Engineer: A tyrosine in a loop of inorganic pyrophosphatase marks the site for this 88-residue minibinder.

The target is: MTPSFTYHRQGVSHPWHDVSPGINGLPSQFNAVIEVSKGSSNKYELDKETGLLRLDRVLYSAVYYPANYGFIPQTLAEDKDPLDVLVLGDEPVLPMTLVHARTIGLMVMEDQGQLDHKIVCVLTSDPEYSHLNDIHELPIHKLRVIRRFFEDYKALEHKKVVVEDFLPSKEAFPIIEESLQRYRNWKIETGK

The starting binder is: GMTDLELLDDAFDALAVLLKVAADEQEGDFSQDDEYARQLRGLHAKLVEGLALLRARGDDRELIEYIEWSIRQIERILARIEARRRAR

The two are predicted to dock like this:
């Protein structure tokens, strides 16, 4: 008998279910999984079934993501997806990268008539952004670029998005906490 | 400042025209090419002028990059409109 070690693969790590959101820092600090790099005109989205990224659409080349974009693991938003985050930083971050972020605010938008919340945060490891604590510390032109992107990126699909407001970090905290609780409740319901 | 916001507004106006060009192209409609080109050339001149001022000041790398990107997209679309005109 050749010497061997028995090697049981318990399954593929799922970036939504099997990655910690950074419980000890929540809701102020958390781990996020990047789906779309800053500067990309490709919109990638987590495929909930497989845990891979799916190319959802290719955007018009004059629009591109103004920040790294992803989700907080083990969260569930009202639309049944993981809670979305915009992760501000100087450089693009590769898709499927786990990052550590700090909440600075909440973007409130209406997408096809439905309320949609996105957490705005900064990479804690980026010295150009790591000092920010609130979204209104950003230059106003940065917020205008972000607003314009989300209002325009579906324009060629004739889909309307309105960015309603950018709110301070204190308004983001309950959204994060609710999404964590919603995920826990969902796990209980589906684990019967 | 106010000058920065005005320049950003020009970039947003350009984006609006670029999106109209793209939407019309999806439908095979080129009837507005001359009008779009006129608008884009005007915005291009403003953005180039404003970019020079931003670079002289040198204090907002991300805004500079955004305006540079906007200028490149205008130039791409103007070239595409011109190519269509010549192929006609």
């Amino acid at each position: 008998m050749t010497p061997s070690f028995t090697y049981h693969r318990q399954g593929v790590s799922h970036p939504w279910h099997d990655v910690s959101p950074g419980i000890n820092g929540l809701p102020s600090q958390f781990n996020a999984v990047i789906e779309v790099s800053k500067g990309s005109s490709n919109k990638y989205e987590l495929d909930k079934e497989t845990g891979l990224l799916r190319l959802d659409r290719v955007l018009y080349s004059a629009v591109y993501y103004p920040a790294n974009y992803g989700f907080i693991p083990q969260t569930l938003a009202e639309d049944k997806d993981p809670l979305d985050v915009l992760v501000l930083g100087d450089e693009p971050v590769l898709p499927m990268t786990l990052v550590h972020a700090r909440t600075i605010g909440l973007m409130v938008m209406e997408d096809q008539g439905q309320l949609d919340h996105k957490i705005v945060c900064v990479l804690t490891s980026d010295p150009e952004y790591s000092h920010l604590n609130d979204i209104h510390e950003l230059p106003i032109h940065k917020l205008r670029v972000i607003r314009r992107f989300f209002e325009d990126y579906k324009a060629l699909e004739h889909k309307k998005v309105v960015v309603e407001d950018f709110l301070p970090s204190k308004e983001a905290f309950p959204i994060i906490e609710e999404s964590l609780q919603r995920y826990r409740n969902w796990k209980i319901e589906t684990g019967k | 400042g106010m000058t920065d916001l005005e320049l950003l507004d020009d970039a947003f106006d350009a984006l609006a025209v670029l999106l109209k060009v793209a939407a019309d192209e999806q439908e095979g409609d080129f009837s507005q090419d001359d009008e779009y080109a006129r608008q884009l050339r005007g915005l291009h001149a403003k953005l180039v002028e404003g970019l020079a001022l931003l670079r002289a000041r040198g204090d907002d790398r991300e805004l500079i990059e955004y305006i540079e990107w906007s200028i490149r997209q205008i130039e791409r679309i103007l070239a595409r409109i011109e190519a269509r005109r010549r192929a006609r």

Analyst: All structures and outcomes here are computed, not measured, and reflect how a prediction rates each variant's interface.

Engineer: The first mutant has A16D and Q73E. Binder Ala16, in helix 1, grazes target Arg148, and binder Gln73, in helix 3, rests on target Ala62. What happens?

Analyst: The pair is computed to be favorable and becomes the parent, the design that further swaps build on. Asp16 forms a salt bridge with target Arg148, while Glu73 adds a hydrogen bond to target Ser61. Either could explain the gain.

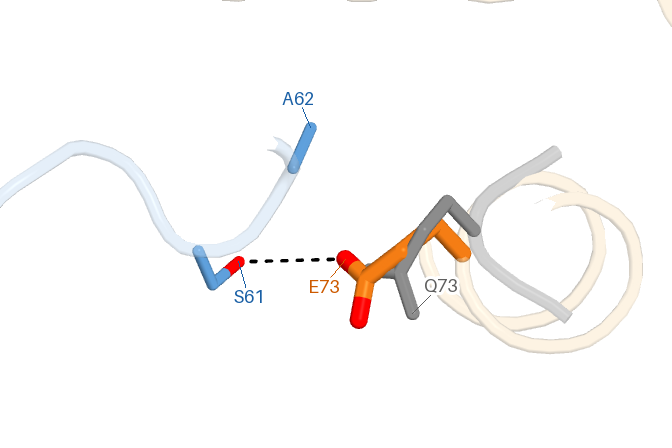
Q73E is shown by target Ser61 and Ala62, with the old side chain gray, the new one orange and target residues blue. Throughout, dashed lines are the polar contacts of just the one model drawn; the text counts only contacts that most of the models share.

Engineer: What about F12E, L15R, L18I and E73S? Binder Phe12 covers target Arg144, Val145 and Arg148; the other three touch target Ala62.

Analyst: Together they are computed to be strongly unfavorable. Glu12 and Arg15 pair with target Arg144 and Asp152, but packing on target Val145 and the hydrogen bond from position 73 go. Salt bridges probably cannot replace that nonpolar cover.

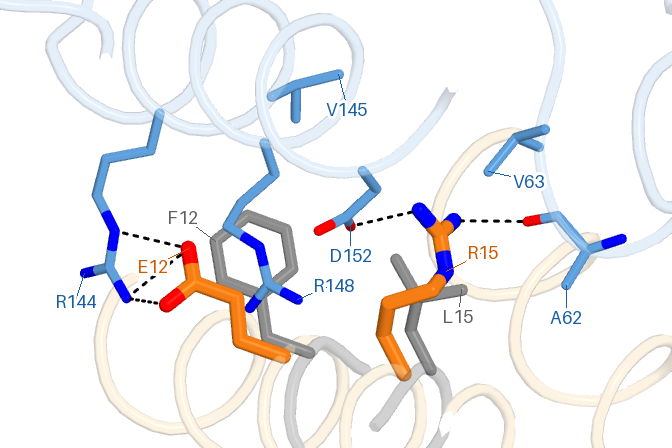
L15R and F12E appear with target Ala62, Arg144, Arg148 and Asp152.

Engineer: And D9G, F12L, L15P and E73D? Besides three positions just discussed, this changes binder Asp9, which pairs with target Arg144.

Analyst: The computed effect is heavily unfavorable. No reliable placement emerges, so contacts cannot explain it. Glycine and proline may destabilize helix 1.

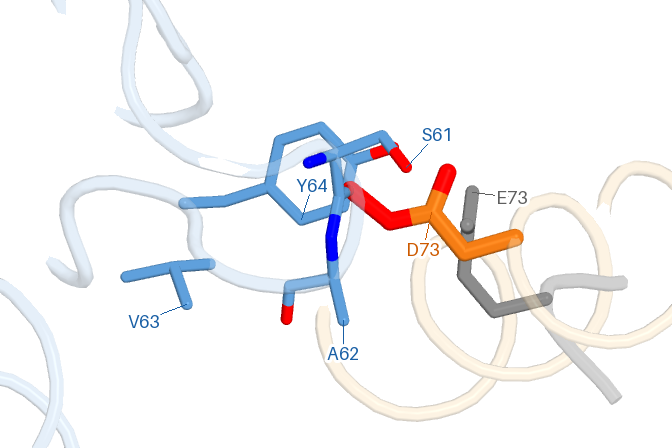
E73D is drawn with target Ser61 through Tyr64.

Engineer: F12Y alone adds a hydroxyl to the ring lying on target Val145. How does it fare?

Analyst: It is computed to be very unfavorable. Tyr12 hydrogen-bonds to the backbone of target Arg144 and Val145 but stops packing against that valine. This patch seems to suit a ring without a polar tip.

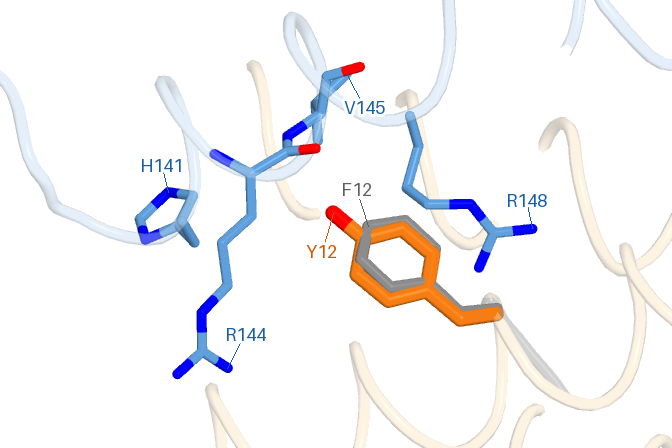
F12Y sits beside target Arg144, Val145 and Arg148.

Engineer: What of L8P, where the leucine lies against target His141, Arg144 and Val145?

Analyst: That swap is computed to be unfavorable. Pro8 only skims the target, and binder Leu5 loses its packing too. Proline offers less surface and probably distorts the helix.

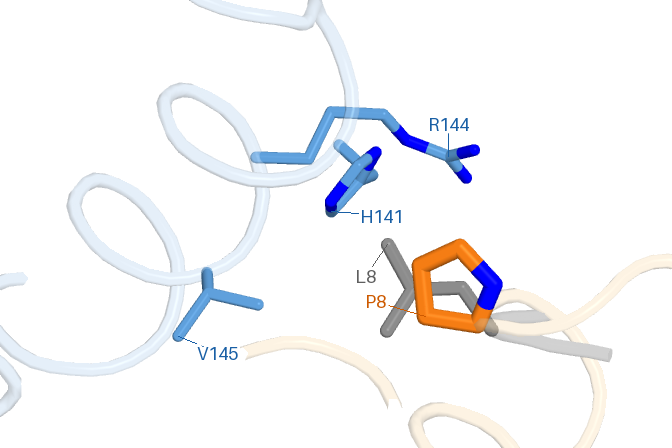
L8P faces target His141, Arg144 and Val145.

Engineer: W69H replaces a tryptophan spread over target Ala62, Val63 and Tyr64. The result?

Analyst: It is computed to be favorable, and this mutant becomes the parent. His69 still meets target Ala62 and Tyr64 and hydrogen-bonds to the backbone of target Ser61. The smaller ring may fit this loop more easily.

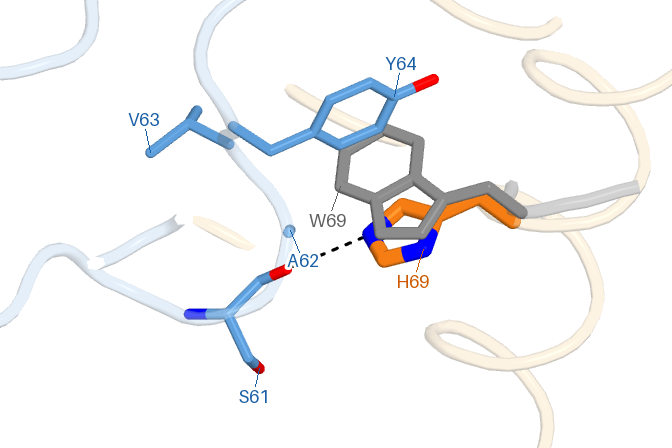
W69H lies along target Ser61 through Tyr64.

Engineer: Consider L19I, Q26A, R61K and Y66I. Binder Leu19 touches target Tyr60, Asp152 and Ala155, and binder Gln26 brushes target Leu156. Binder Arg61 pairs with target Asp90 and Glu91, and binder Tyr66 spans target Tyr64 and Val145.

Analyst: The set is computed to be unfavorable. Ile19 keeps its partners, but Ala26 has none, Lys61 loses target Asp90, and Ile66 loses target Tyr64. Shorter reach at several positions may add up.

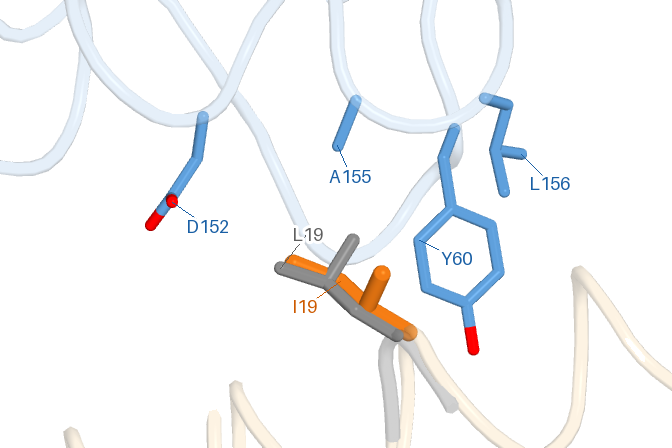
L19I is shown with target Tyr60, Asp152 and Ala155.

Engineer: How about R61N, E65F, H69M and R76Y? Alongside the Arg61 and His69 contacts, binder Glu65 grazes target Tyr64, and binder Arg76 hydrogen-bonds to target Ser61.

Analyst: The prediction is unfavorable. Phe65 and Met69 lean on target Tyr64, while Asn61 and Tyr76 find no steady partner. The lost salt bridges and hydrogen bonds likely outweigh the added packing.

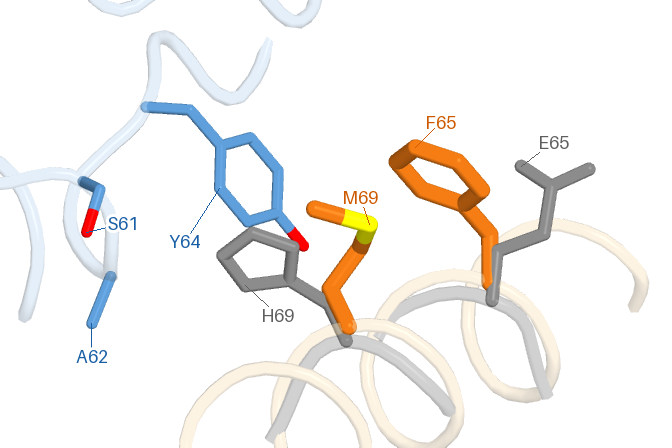
H69M and E65F appear near target Ser61, Ala62 and Tyr64.

Engineer: And L63A with E73V? Binder Leu63 rests on target His141, and binder Glu73 hydrogen-bonds to target Ser61.

Analyst: These are computed to be unfavorable. Ala63 loses contact, and Val73 retains only target Ala62. Either loss could be responsible.

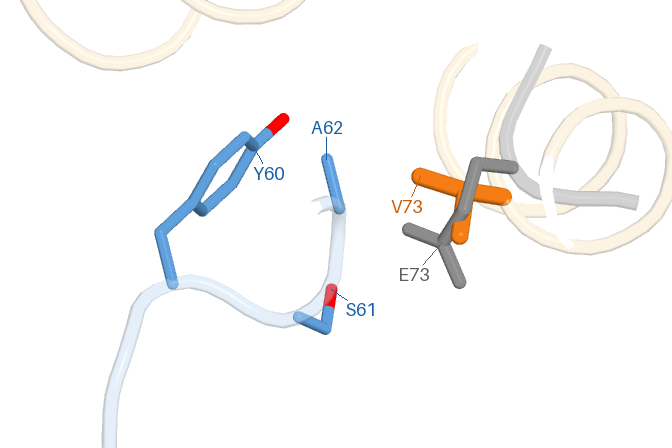
E73V is drawn beside target Tyr60, Ser61 and Ala62.

Engineer: What does R76K do alone, given the arginine's hydrogen bond to target Ser61?

Analyst: It is computed to be neutral, so the parent stays. Lys76 hardly reaches that serine, suggesting the bond is dispensable.

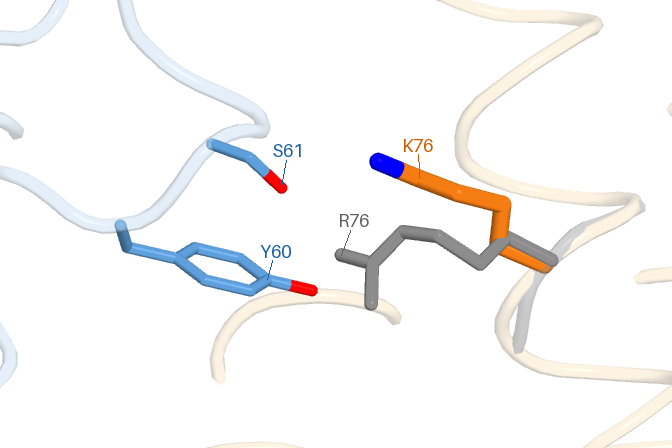
R76K appears with target Tyr60 and Ser61.

Engineer: Take L18A and A23K. Binder Leu18 meets target Tyr60 through packing and a backbone hydrogen bond, and binder Ala23 skims target Leu156.

Analyst: Predicted binding is essentially unchanged, and neither swap is kept. Ala18 preserves both interactions, while Lys23 touches target Ala155. Position 18 apparently needs little bulk.

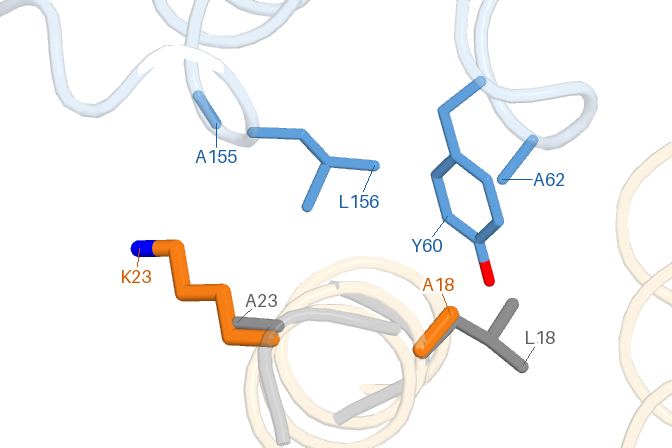
L18A and A23K are shown with target Tyr60, Ala155 and Leu156.

Engineer: What about F12D and D60Q? Binder Phe12 covers target Val145, and Asp60, in a binder loop, hydrogen-bonds to target His141.

Analyst: This mutant is computed to be unfavorable. Gln60 keeps the bond, and Asp12 forms salt bridges with target Arg144 and Arg148 but abandons the valine. Lost nonpolar packing is again a plausible cause.

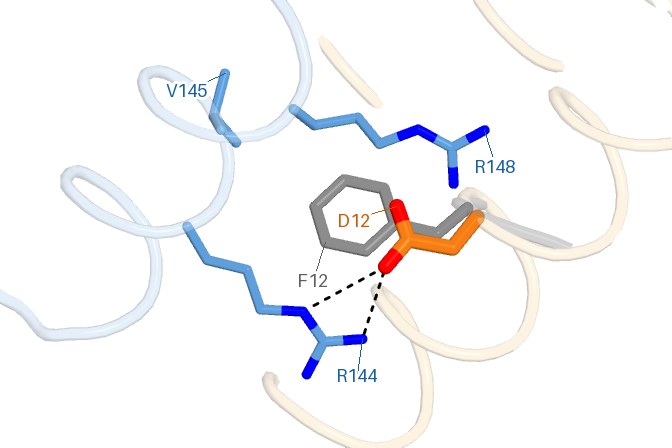
F12D faces target Arg144, Val145 and Arg148.

Engineer: F12W with E73N changes that same ring and the glutamate bonded to target Ser61. How does it compare?

Analyst: Unfavorably, as computed. Trp12 touches the same three residues as phenylalanine, while Asn73 loses the serine. The cost could come from that loss or from the larger ring.

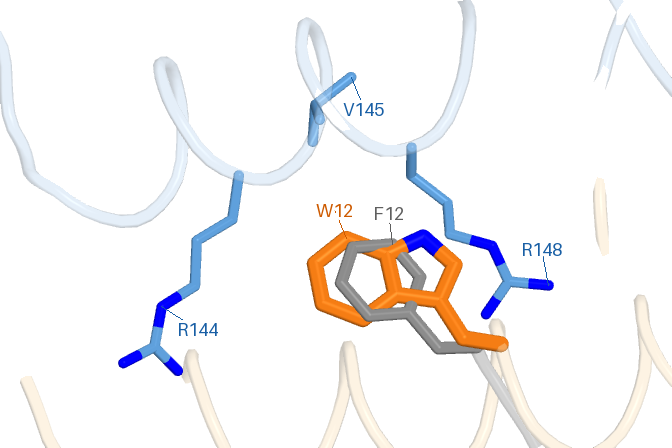
F12W is drawn against target Arg144, Val145 and Arg148.

Engineer: And L15G with D60H? Binder Leu15 lightly touches target Ala62, Val63, Arg148 and Asp152, and binder Asp60 bonds to target His141.

Analyst: The combination is computed to be unfavorable. Gly15 only grazes target Arg148, and His60 trades the hydrogen bond for packing. Glycine may also loosen helix 1, since binder Phe12 slips off target Val145.

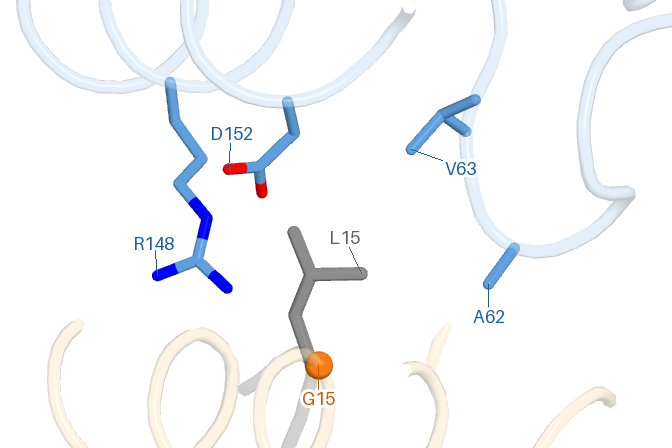
L15G appears among target Ala62, Val63, Arg148 and Asp152.

Engineer: What of Q26I and H69W? Binder Gln26 brushes target Leu156 and His158, and binder His69 sits on target Ala62 and Tyr64.

Analyst: They are computed to be sharply unfavorable. Ile26 rests on target Leu156. Trp69 keeps the bond to target Ser61's backbone but loses target Ala62. Given the earlier single swap, ring fit may matter more than that bond, though Ile26 could contribute.

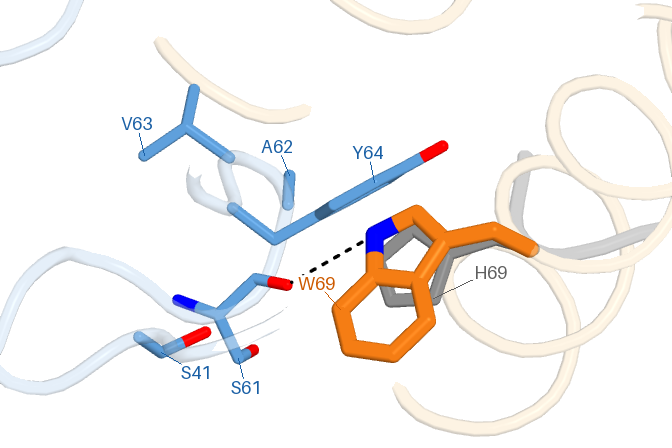
H69W is shown with target Ser61, Ala62 and Tyr64.

Engineer: L15N changes only the leucine with light contacts around target Ala62 and Arg148. Does it matter?

Analyst: Yes, it is computed to be unfavorable. Asn15 still brushes both, so its contacts explain little. Leucine's nonpolar surface or stronger helix preference may count.

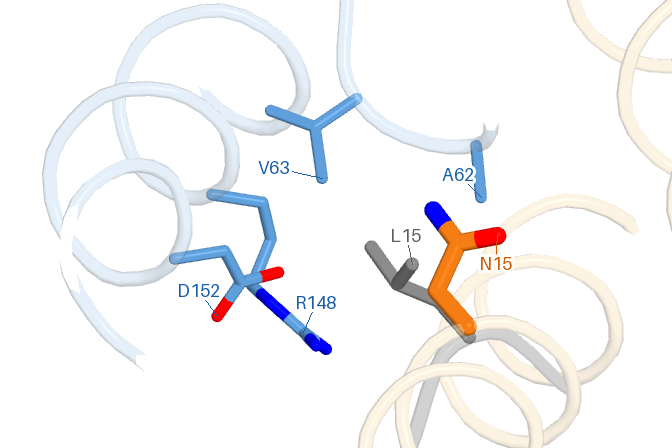
L15N sits near target Ala62, Val63, Arg148 and Asp152.

Engineer: How about L7V, E62D, E65R and R76K? Binder Leu7 has no steady contact. Binder Glu62 pairs with target Lys38 and Lys142 and hydrogen-bonds to target Tyr129. Binder Glu65 grazes target Tyr64, and binder Arg76 bonds to target Ser61.

Analyst: The group is computed to be favorable, and all four are kept. Asp62 holds both lysines but loses the tyrosine, and binder Asp60 gains a salt bridge to target Lys142, which may help. Val7 and Lys76 make little or no contact, and Arg65 sits near the like charge of target Lys38. No single swap can take the credit.

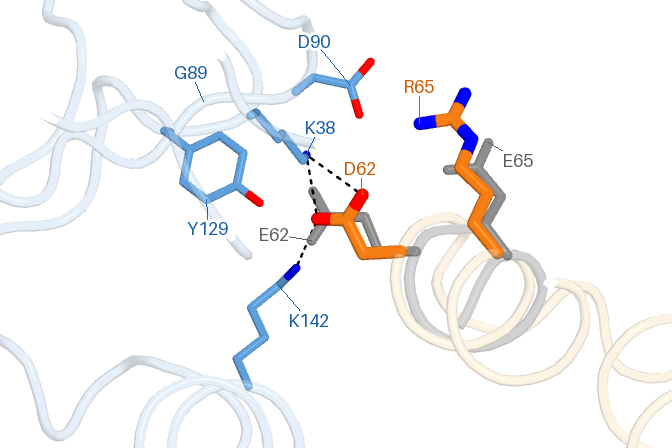
E62D and E65R appear with target Lys38, Asp90, Tyr129 and Lys142.

Engineer: Which design is best overall?

Analyst: That last mutant, computed to be far more favorable than the start. It carries L7V, A16D, E62D, E65R, W69H, Q73E and R76K.

Its sequence is: GMTDLEVLDDAFDALDVLLKVAADEQEGDFSQDDEYARQLRGLHAKLVEGLALLRARGDDRDLIRYIEHSIREIEKILARIEARRRAR

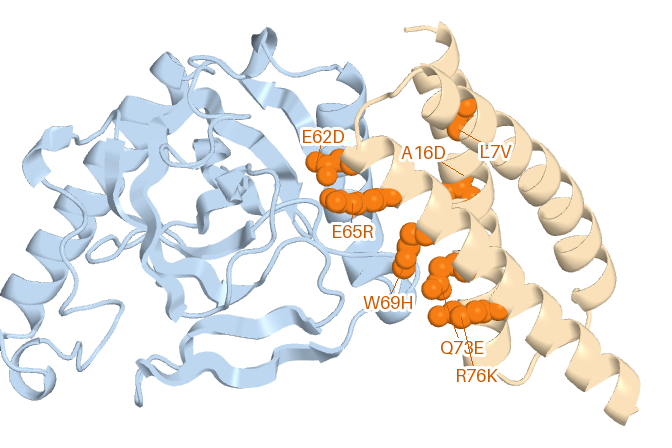
The final complex shows the target in pale blue and the binder in pale orange, with side chains changed from the start as orange spheres.

Engineer: So what does this target want from a binder?

Analyst: The predictions favor a nonpolar face on helix 1, with Leu8 and Phe12 over target Val145, Leu15 by target Val63, and Leu19 against target Tyr60. Around it they favor complementary charges: binder Asp9 and Asp16 for target Arg144 and Arg148, binder Asp60 and Asp62 for the target lysines, and binder Arg61 for target Asp90 and Glu91. Along the target loop from Ser61 to Tyr64, they favor binder His69 and Glu73. Much of this rests on grouped swaps or contacts alone, with the clearest evidence at binder positions 8, 12, 15 and 69. The predictions argue against proline or glycine in helix 1, polar groups at 12 or 15, and tryptophan at 69.